# Designing a minibinder against YtrA

The target is the HTH-type transcriptional repressor YtrA from the PVC group.

Target sequence: MLLRIEKGSAVPISRQLVEQVATHVAAGRLKPGARLPSVRELARELAVNQNTILRVYERLTADGLLERRQGQGTFVAESLPRRRPAAHRDRLIEELRQLIRQAQGLGMSAEQLHSLLDEALEQVAHHEEHEEAQRRRKEESNA

Starting binder: SERFREKREFIESRMREYALLFLLIFIKQLRNGEANGKSIERILYAFNYIMDLFREDLEEVEKEEEKEEQ

Here is the predicted structure of the unmutated complex.
Amino acid sequence: MLLRIEKGSAVPISRQLVEQVATHVAAGRLKPGARLPSVRELARELAVNQNTILRVYERLTADGLLERRQGQGTFVAESLPRRRPAAHRDRLIEELRQLIRQAQGLGMSAEQLHSLLDEALEQVAHHEEHEEAQRRRKEESNA
Amino acid sequence: SERFREKREFIESRMREYALLFLLIFIKQLRNGEANGKSIERILYAFNYIMDLFREDLEEVEKEEEKEEQ
């Protein structure tokens, strides 16, 4: 089960769930287009009030991480909203700088970070080819 | 007051924990060959989304403290 409740936490249950869903989206465990359990199903699985789950789904939908498809349920959003549309490169650099500062706090050198970035750039090109091949296999199996 | 200071410290400690968690998510995806432009965009979006939740929490604490001081 991807979602869990820590009973006795100082963090409200609804907030725990919002944070977990956002984290799973980042980690790739909840992929774009994935179907989430119904409000009733999740409330039963977690033993929490349905209104709590409803509020979580409504918040995440309003904030663009989920999307409701009428008659079909709730899904991870296929694309992210443009909440921060400013200079794309400058924004990415600033966010990456914050991550680099944390990595340096963990003991990574600038040389190690550059090596990881170089590896990631090579793997992005390779990963795009792999994703294209997987889409073709999916289409064949669904036909 | 001490109550508001403790609230801010709790929120800030959780923000630091999430910053570390998201860095680990990023590093893991890089090392596993899972990182690409779309996955990096999702990591950054979710990170900023969570940080915005905490910023809203801090603003609410400040408003509550100002209200009690008046």

Every structure and outcome here is a computed prediction, and nothing has been measured.

## Helix 2 and the target's arginines

Trial 1 makes F22L+N48Y+D57E in the starting binder, where Phe22 touches target Ala26, Asn48 hydrogen-bonds to target Arg91, and Asp57 forms a salt bridge with target Arg15. Predicted affinity falls sharply. The binder cannot be placed reliably, so contacts offer no explanation.

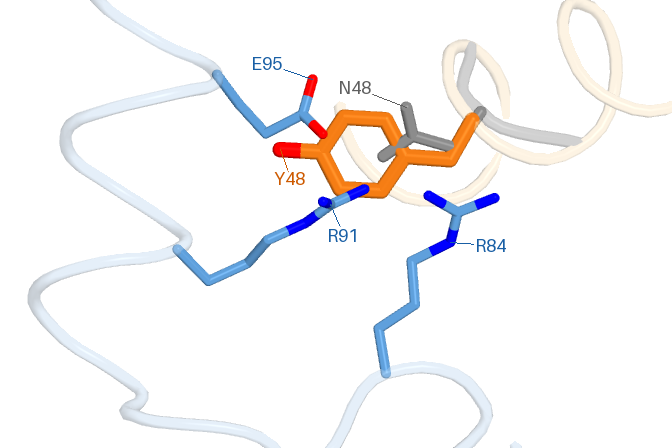
N48Y, overlaid on the earlier pose near target Arg84, Arg91 and Glu95, with the old side chain gray, the new one orange and target residues blue. In every panel, a dashed line is a polar contact in that particular model; some don't hold up in repeat predictions, and the text doesn't count them.

Trial 2, A35M+L53W+D57Y, changes a free loop alanine along with binder Leu53 and Asp57, which both meet target Arg15. The predicted effect is strongly negative. No dependable complex emerges; the aromatic rings may crowd Arg15 while removing its acidic partner.

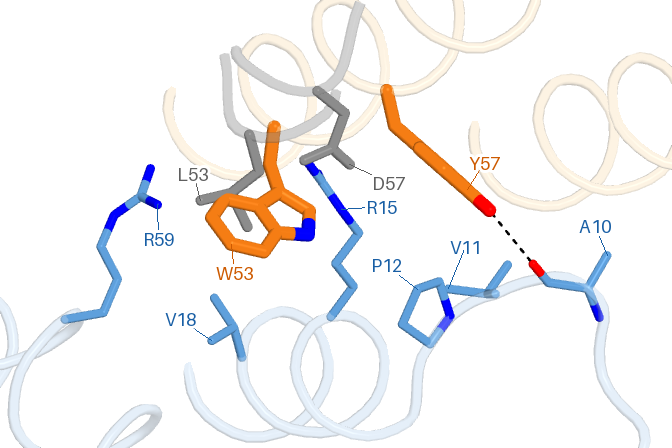
L53W+D57Y near target Val11, Arg15 and Arg59.

## The target's Arg15–Ala26 helix and its flanks

Trial 3 is Y18F+Y45F+A46F. Binder Tyr18 hydrogen-bonds to target Glu19, Tyr45 to the target's Asp63 backbone, and Ala46 sits against target Ala22 and Ala26. Predicted affinity decreases. Both hydrogen bonds disappear, and Phe46 also reaches target Val25, Leu65 and Leu80. Its bulk may cause the accompanying shift in pose.

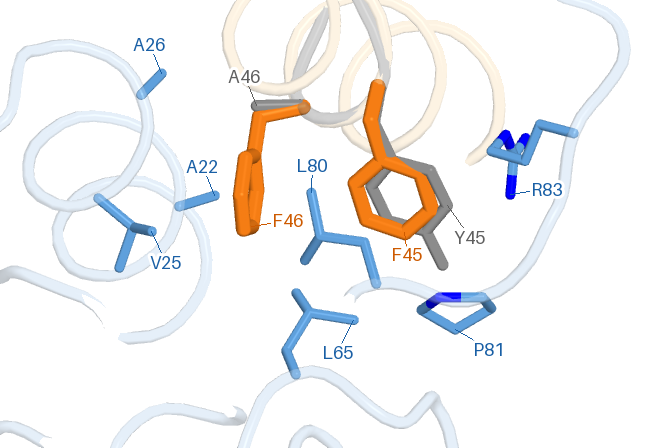
Y45F+A46F near target Ala22, Ala26, Leu65 and Leu80, with the old binder overlaid on the new pose.

In trial 4, F26Y+R31F+L53R, only Leu53 has a steady partner beforehand, target Arg15. The set is expected to hurt badly. Binder Arg53 lands near target Arg59, suggesting repulsion, while neither new ring makes steady contact. The binder moves, and its Leu23 leaves target Leu99.

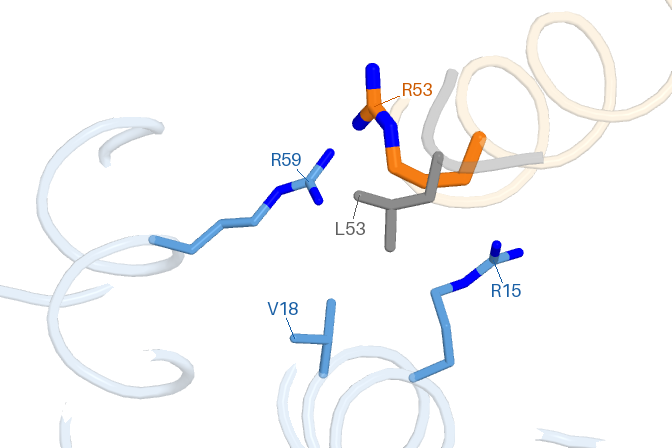
L53R beside target Arg15, Val18 and Arg59.

Trial 5, R14E+F26A+R55Y, changes two noncontacting residues and binder Arg14, which touches target Val11 and pairs with target Glu19. Predicted affinity falls. None of the new residues engages the target, and binder Phe10 loses its contacts too. Losing the salt bridge is a plausible cause.

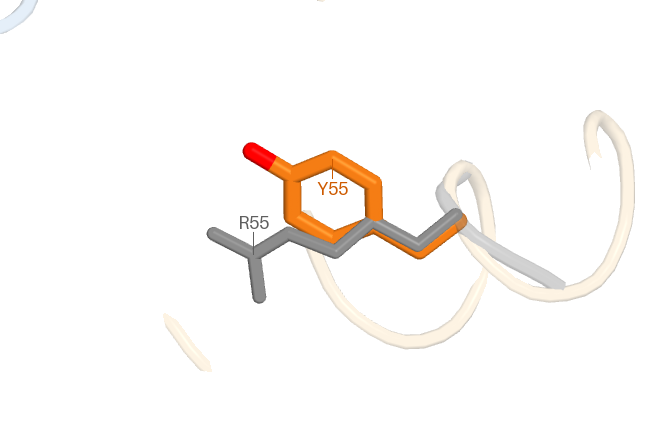
R55Y, with the old binder overlaid on the new pose and no target residue close enough to draw.

## The middle of helix 2

Trial 6 makes Y18R+L44R+F47S. Binder Tyr18 bonds to target Glu19, Leu44 rests on target Leu92, and Phe47 grazes target Glu95. The predicted effect is strongly negative. In a shifted pose, the new arginines pair with target Glu19 and Glu95, and Ser47 hydrogen-bonds to target Gln102. These gains may not repay the lost hydrophobic surface, especially with Arg44 near target Arg83.

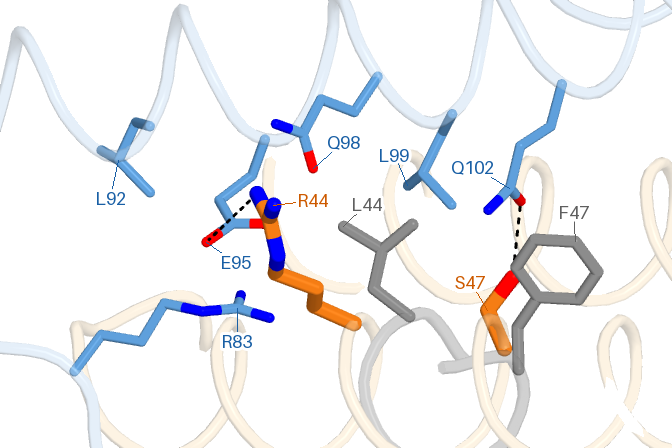
L44R+F47S near target Arg83, Leu92, Glu95 and Gln102.

Trial 7, Y45F+N48K+F54D, replaces the binder's hydrogen-bond partners for target Asp63 and Arg91, plus a phenylalanine skimming target Arg15 and Glu19. Predicted affinity decreases steeply. Both bonds are lost. Binder Asp54 pairs with target Arg15 but also approaches target Glu19, whose like charge may cancel the benefit.

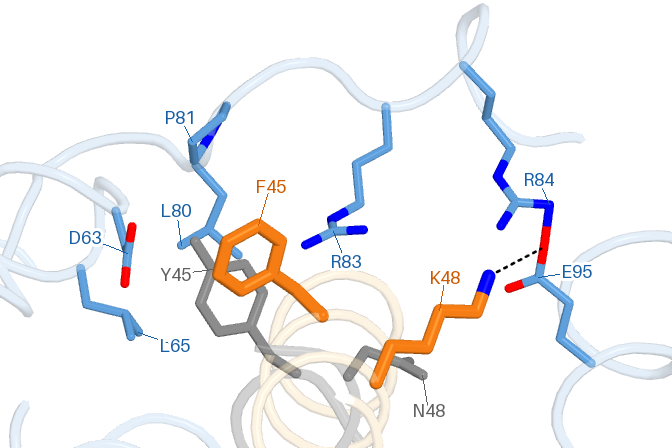
Y45F+N48K near target Asp63, Leu65, Arg83 and Glu95.

Trial 8 is A35W+N48W+D57Q. Binder Ala35 is free, Asn48 bonds to target Arg91, and Asp57 pairs with target Arg15. The set is expected to reduce affinity greatly. The tryptophans reach target Leu92 and Gln98 as the binder moves, and Gln57 hydrogen-bonds to Arg15. The new packing perhaps fails to offset the missing salt bridge.

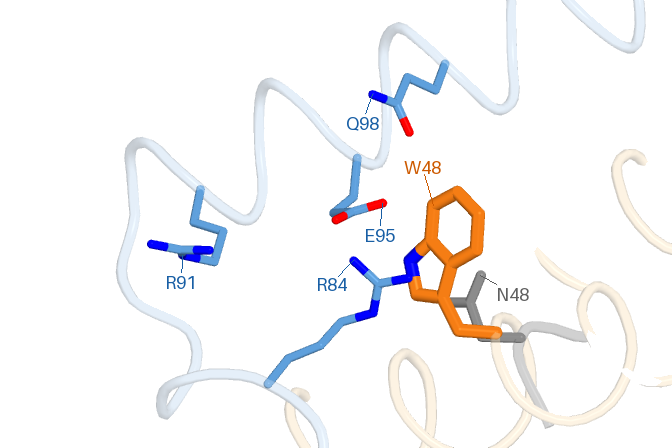
N48W among target Arg84, Arg91, Glu95 and Gln98.

Trial 9 makes F26Y+L44Y+Y45Q. Binder Phe26 has no steady partner, Leu44 touches target Leu92, and Tyr45 bonds to the target's Asp63 backbone amid Leu65, Leu80, Pro81 and Arg83. Predicted affinity rises, and this variant becomes the parent sequence. The pose adjusts: Tyr44 meets target His88, while Gln45 lies against target Leu80 and Arg82 and bonds to the Arg83 backbone. Tyr26 stays free. A slimmer polar residue may suit this target loop, though no mutation is tested alone.

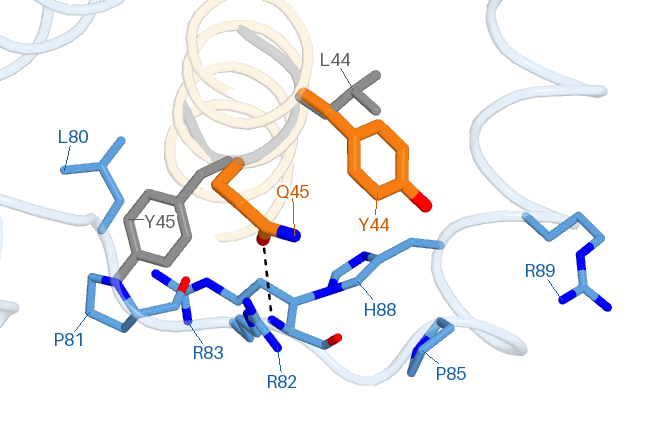
L44Y+Y45Q near target Leu80, Arg83 and His88, with the old binder overlaid on the new pose.

## Both helices around target Ala22 and Val25

Trial 10 applies E41R+R42Y+I50V to the new parent sequence. Binder Glu41 brushes target Arg82, Arg42 touches target Val25 and Pro32, and Ile50 covers target Ala22. Predicted affinity falls a long way. Tyr42 gains contacts along the target's Ala77–Leu80 stretch, but Arg41 finds no partner and Val50 scarcely reaches Ala22. The cost may therefore lie at positions 41 or 50.

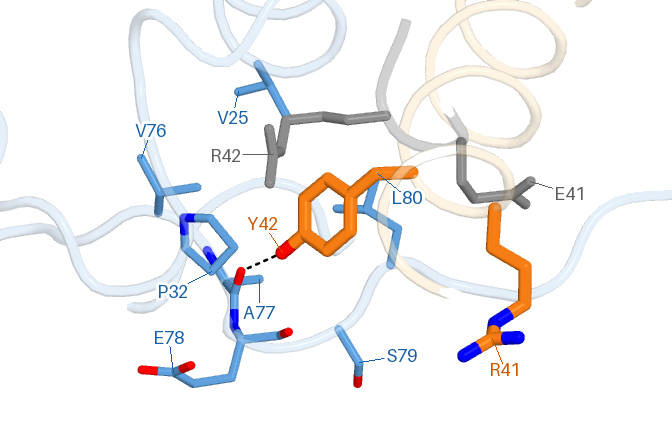
E41R+R42Y near target Val25, Pro32 and Ala77.

Trial 11 is Y18V+L23I+Y26L. Of these binder residues, only Tyr18 currently holds a steady contact, with target Glu19. The predicted effect is severely negative. The binder's placement is uncertain, but valine cannot supply tyrosine's hydrogen bond, which may contribute.

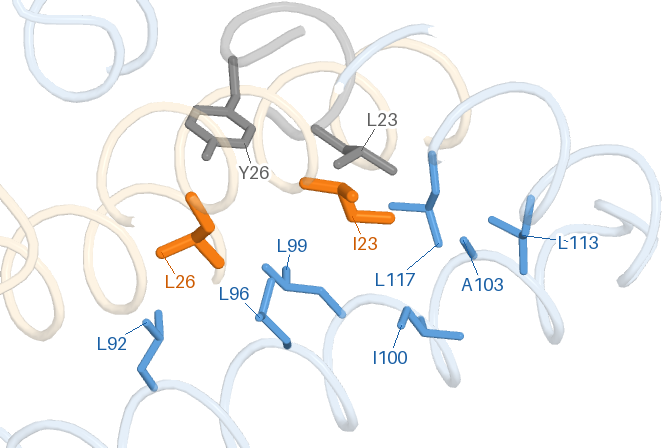
L23I+Y26L near target Leu92, Leu96 and Leu99.

Trial 12, Y18V+A35S+E41K, again replaces the tyrosine facing target Glu19, now with the free loop alanine and the glutamate brushing target Arg82. It is expected to hurt greatly. Again no reliable pose forms, making the shared Y18V a suspect without proving it responsible.

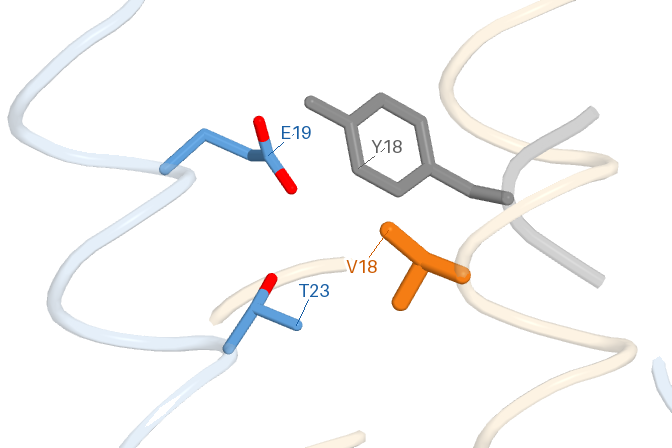
Y18V beside target Glu19 and Thr23.

Trial 13 makes Y44E+I50F+R55M. Binder Tyr44 touches target His88, Ile50 touches target Ala22, and Arg55 sits near target Arg91. Predicted affinity decreases. Met55 removes a like-charge pairing and Phe50 extends to target Glu19, but Glu44 loses contact, and binder Gln29 and Ile43 release target Ala26. These losses probably outweigh the gains.

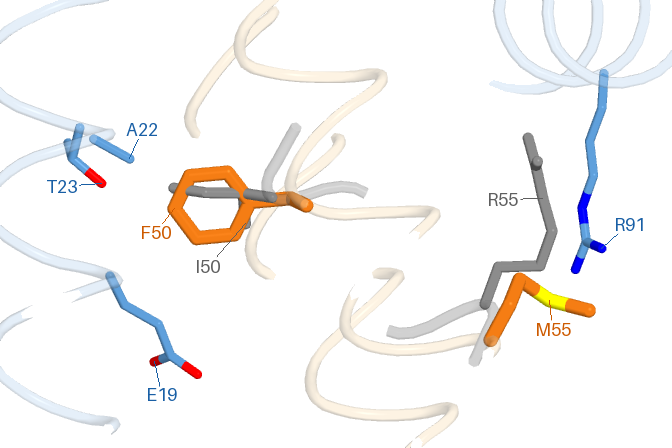
I50F+R55M near target Glu19, Ala22 and Arg91.

## The target's Leu60–Leu65 patch and neighboring surfaces

Trial 14 is L21M+Y49F+E56T. Binder Leu21 touches target Thr23, Tyr49 spans the patch around target Leu60 and bonds to its neighbor Asp63, and Glu56 pairs with target Arg59. The predicted effect is negative. Phe49 keeps most of the packing without the hydrogen bond, Met21 only skims Thr23, and Thr56 has no partner. The lost salt bridge may be part of the cost.

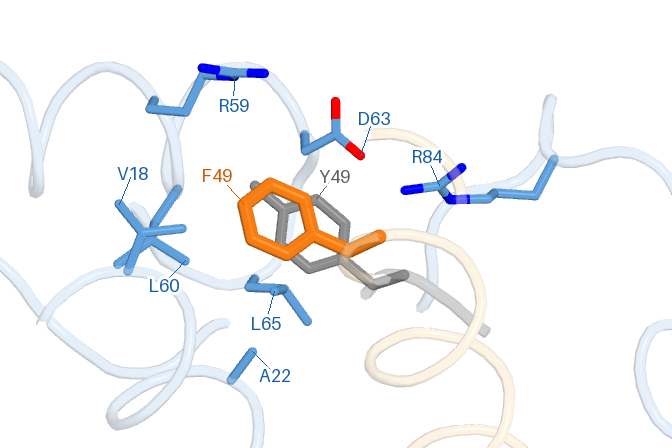
Y49F among target Val18, Leu60, Asp63 and Leu65.

Trial 15, L21V+A46P+D57N, changes residues that meet target Thr23, Ala26 and Arg15, respectively. Predicted affinity falls drastically, and no trustworthy pose remains. Proline likely distorts helix 2, and neutral asparagine cannot keep the salt bridge.

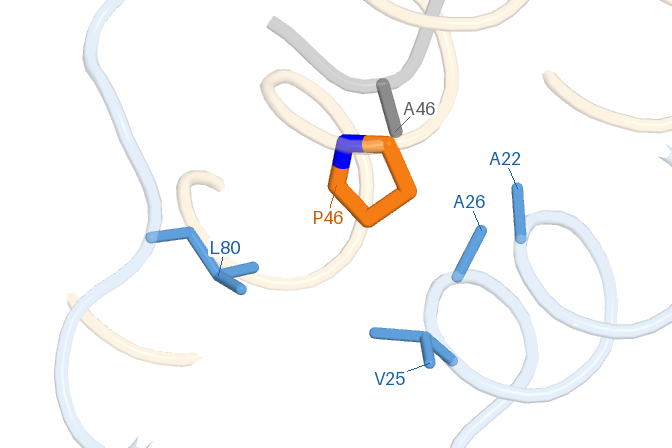
A46P near target Ala22, Val25, Ala26 and Leu80.

Trial 16 makes F22Y+R42Y+Y49I. Binder Phe22 touches target Ala26, Arg42 lies on target Val25 and Pro32, and Tyr49 covers the target's Leu60 patch while bonding to Asp63. Predicted affinity increases, and all three mutations join the parent sequence. In a shifted pose, Tyr22 hydrogen-bonds to target Thr23, and Tyr42 to the backbone of target Ala77, Glu78 and Ser79. Ile49 still touches target Leu60, Asp63 and Leu65, while binder Gln45 switches its bond to the Asp63 backbone. The new tyrosines probably help by combining packing with hydrogen bonds, though trial 10 shows that R42Y does not guarantee a gain.

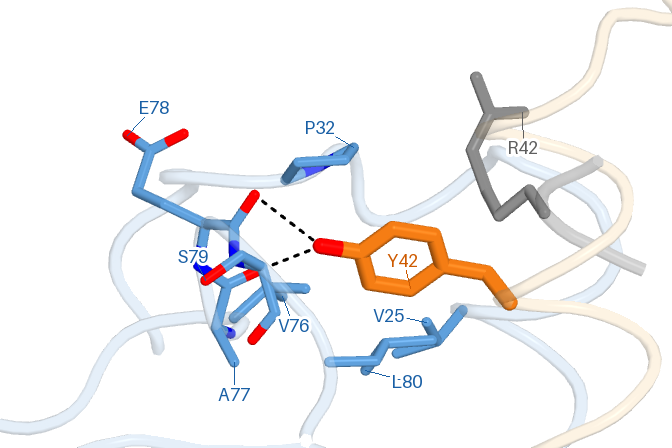
R42Y beside target Val25, Pro32, Ala77, Glu78 and Ser79.

Trial 17 is L20G+L23Q+Y42E. Binder Leu20 and Leu23 now touch target Met108 and Leu96, and Tyr42 holds the target's Ala77–Ser79 backbone. The set is expected to reduce affinity sharply. Both leucine contacts vanish, and Glu42 touches target Pro32 and Leu80 without the backbone bonds. Either loss could matter, and glycine may also loosen helix 1.

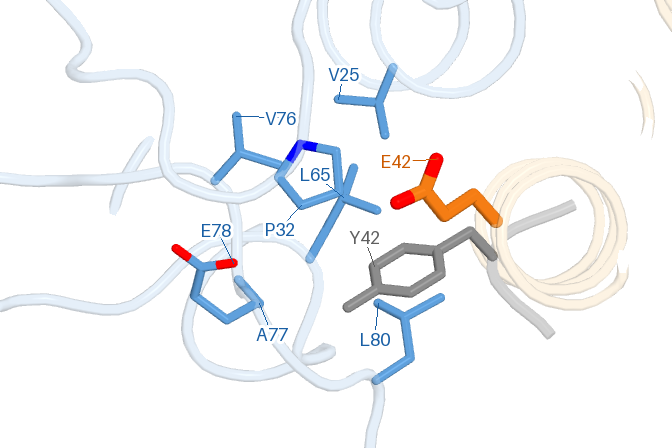
Y42E near target Pro32, Ala77, Glu78 and Leu80.

## The whole interface

The best design by prediction comes from trial 16 and carries F22Y+F26Y+R42Y+L44Y+Y45Q+Y49I.

Final binder: SERFREKREFIESRMREYALLYLLIYIKQLRNGEANGKSIEYIYQAFNIIMDLFREDLEEVEKEEEKEEQ

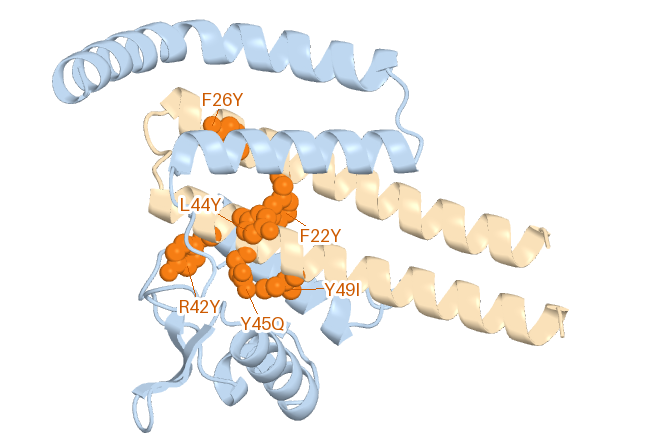
The final complex, with the target pale blue, the binder pale orange and side chains that differ from the start as orange spheres.

Because mutations always come in groups, preferences at single positions are inferences. The predictions favor a close fit over target Ala22 and Ala26, with a small binder Ala46 flanked by Ile43 and Ile50. Binder Ile49 covers the target's Leu60 patch, apparently needing neither a ring nor a hydroxyl. Binder Leu20, Leu23, Tyr26 and Phe47 supply hydrophobic surface for target Met108, Leu96 and Leu99.

Around this core, they favor neutral hydrogen-bonding side chains: Tyr18 for target Glu19, Tyr22 for target Thr23, Tyr42 for the target's Ala77–Ser79 backbone, and Gln45 for its Asp63 backbone. At the edge they favor complementary charges, with binder Arg14, Glu56 and Asp57 facing target Glu19, Arg59 and Arg15, respectively.

The predictions disfavor sets that replace binder Tyr18, Asn48 or Asp57, put bulk or proline at position 46, bring a positive charge near target Arg59, or trade the leucines of helix 1 for glycine and glutamine. Added contacts alone are a poor guide, since several variants gain them while predicted affinity falls.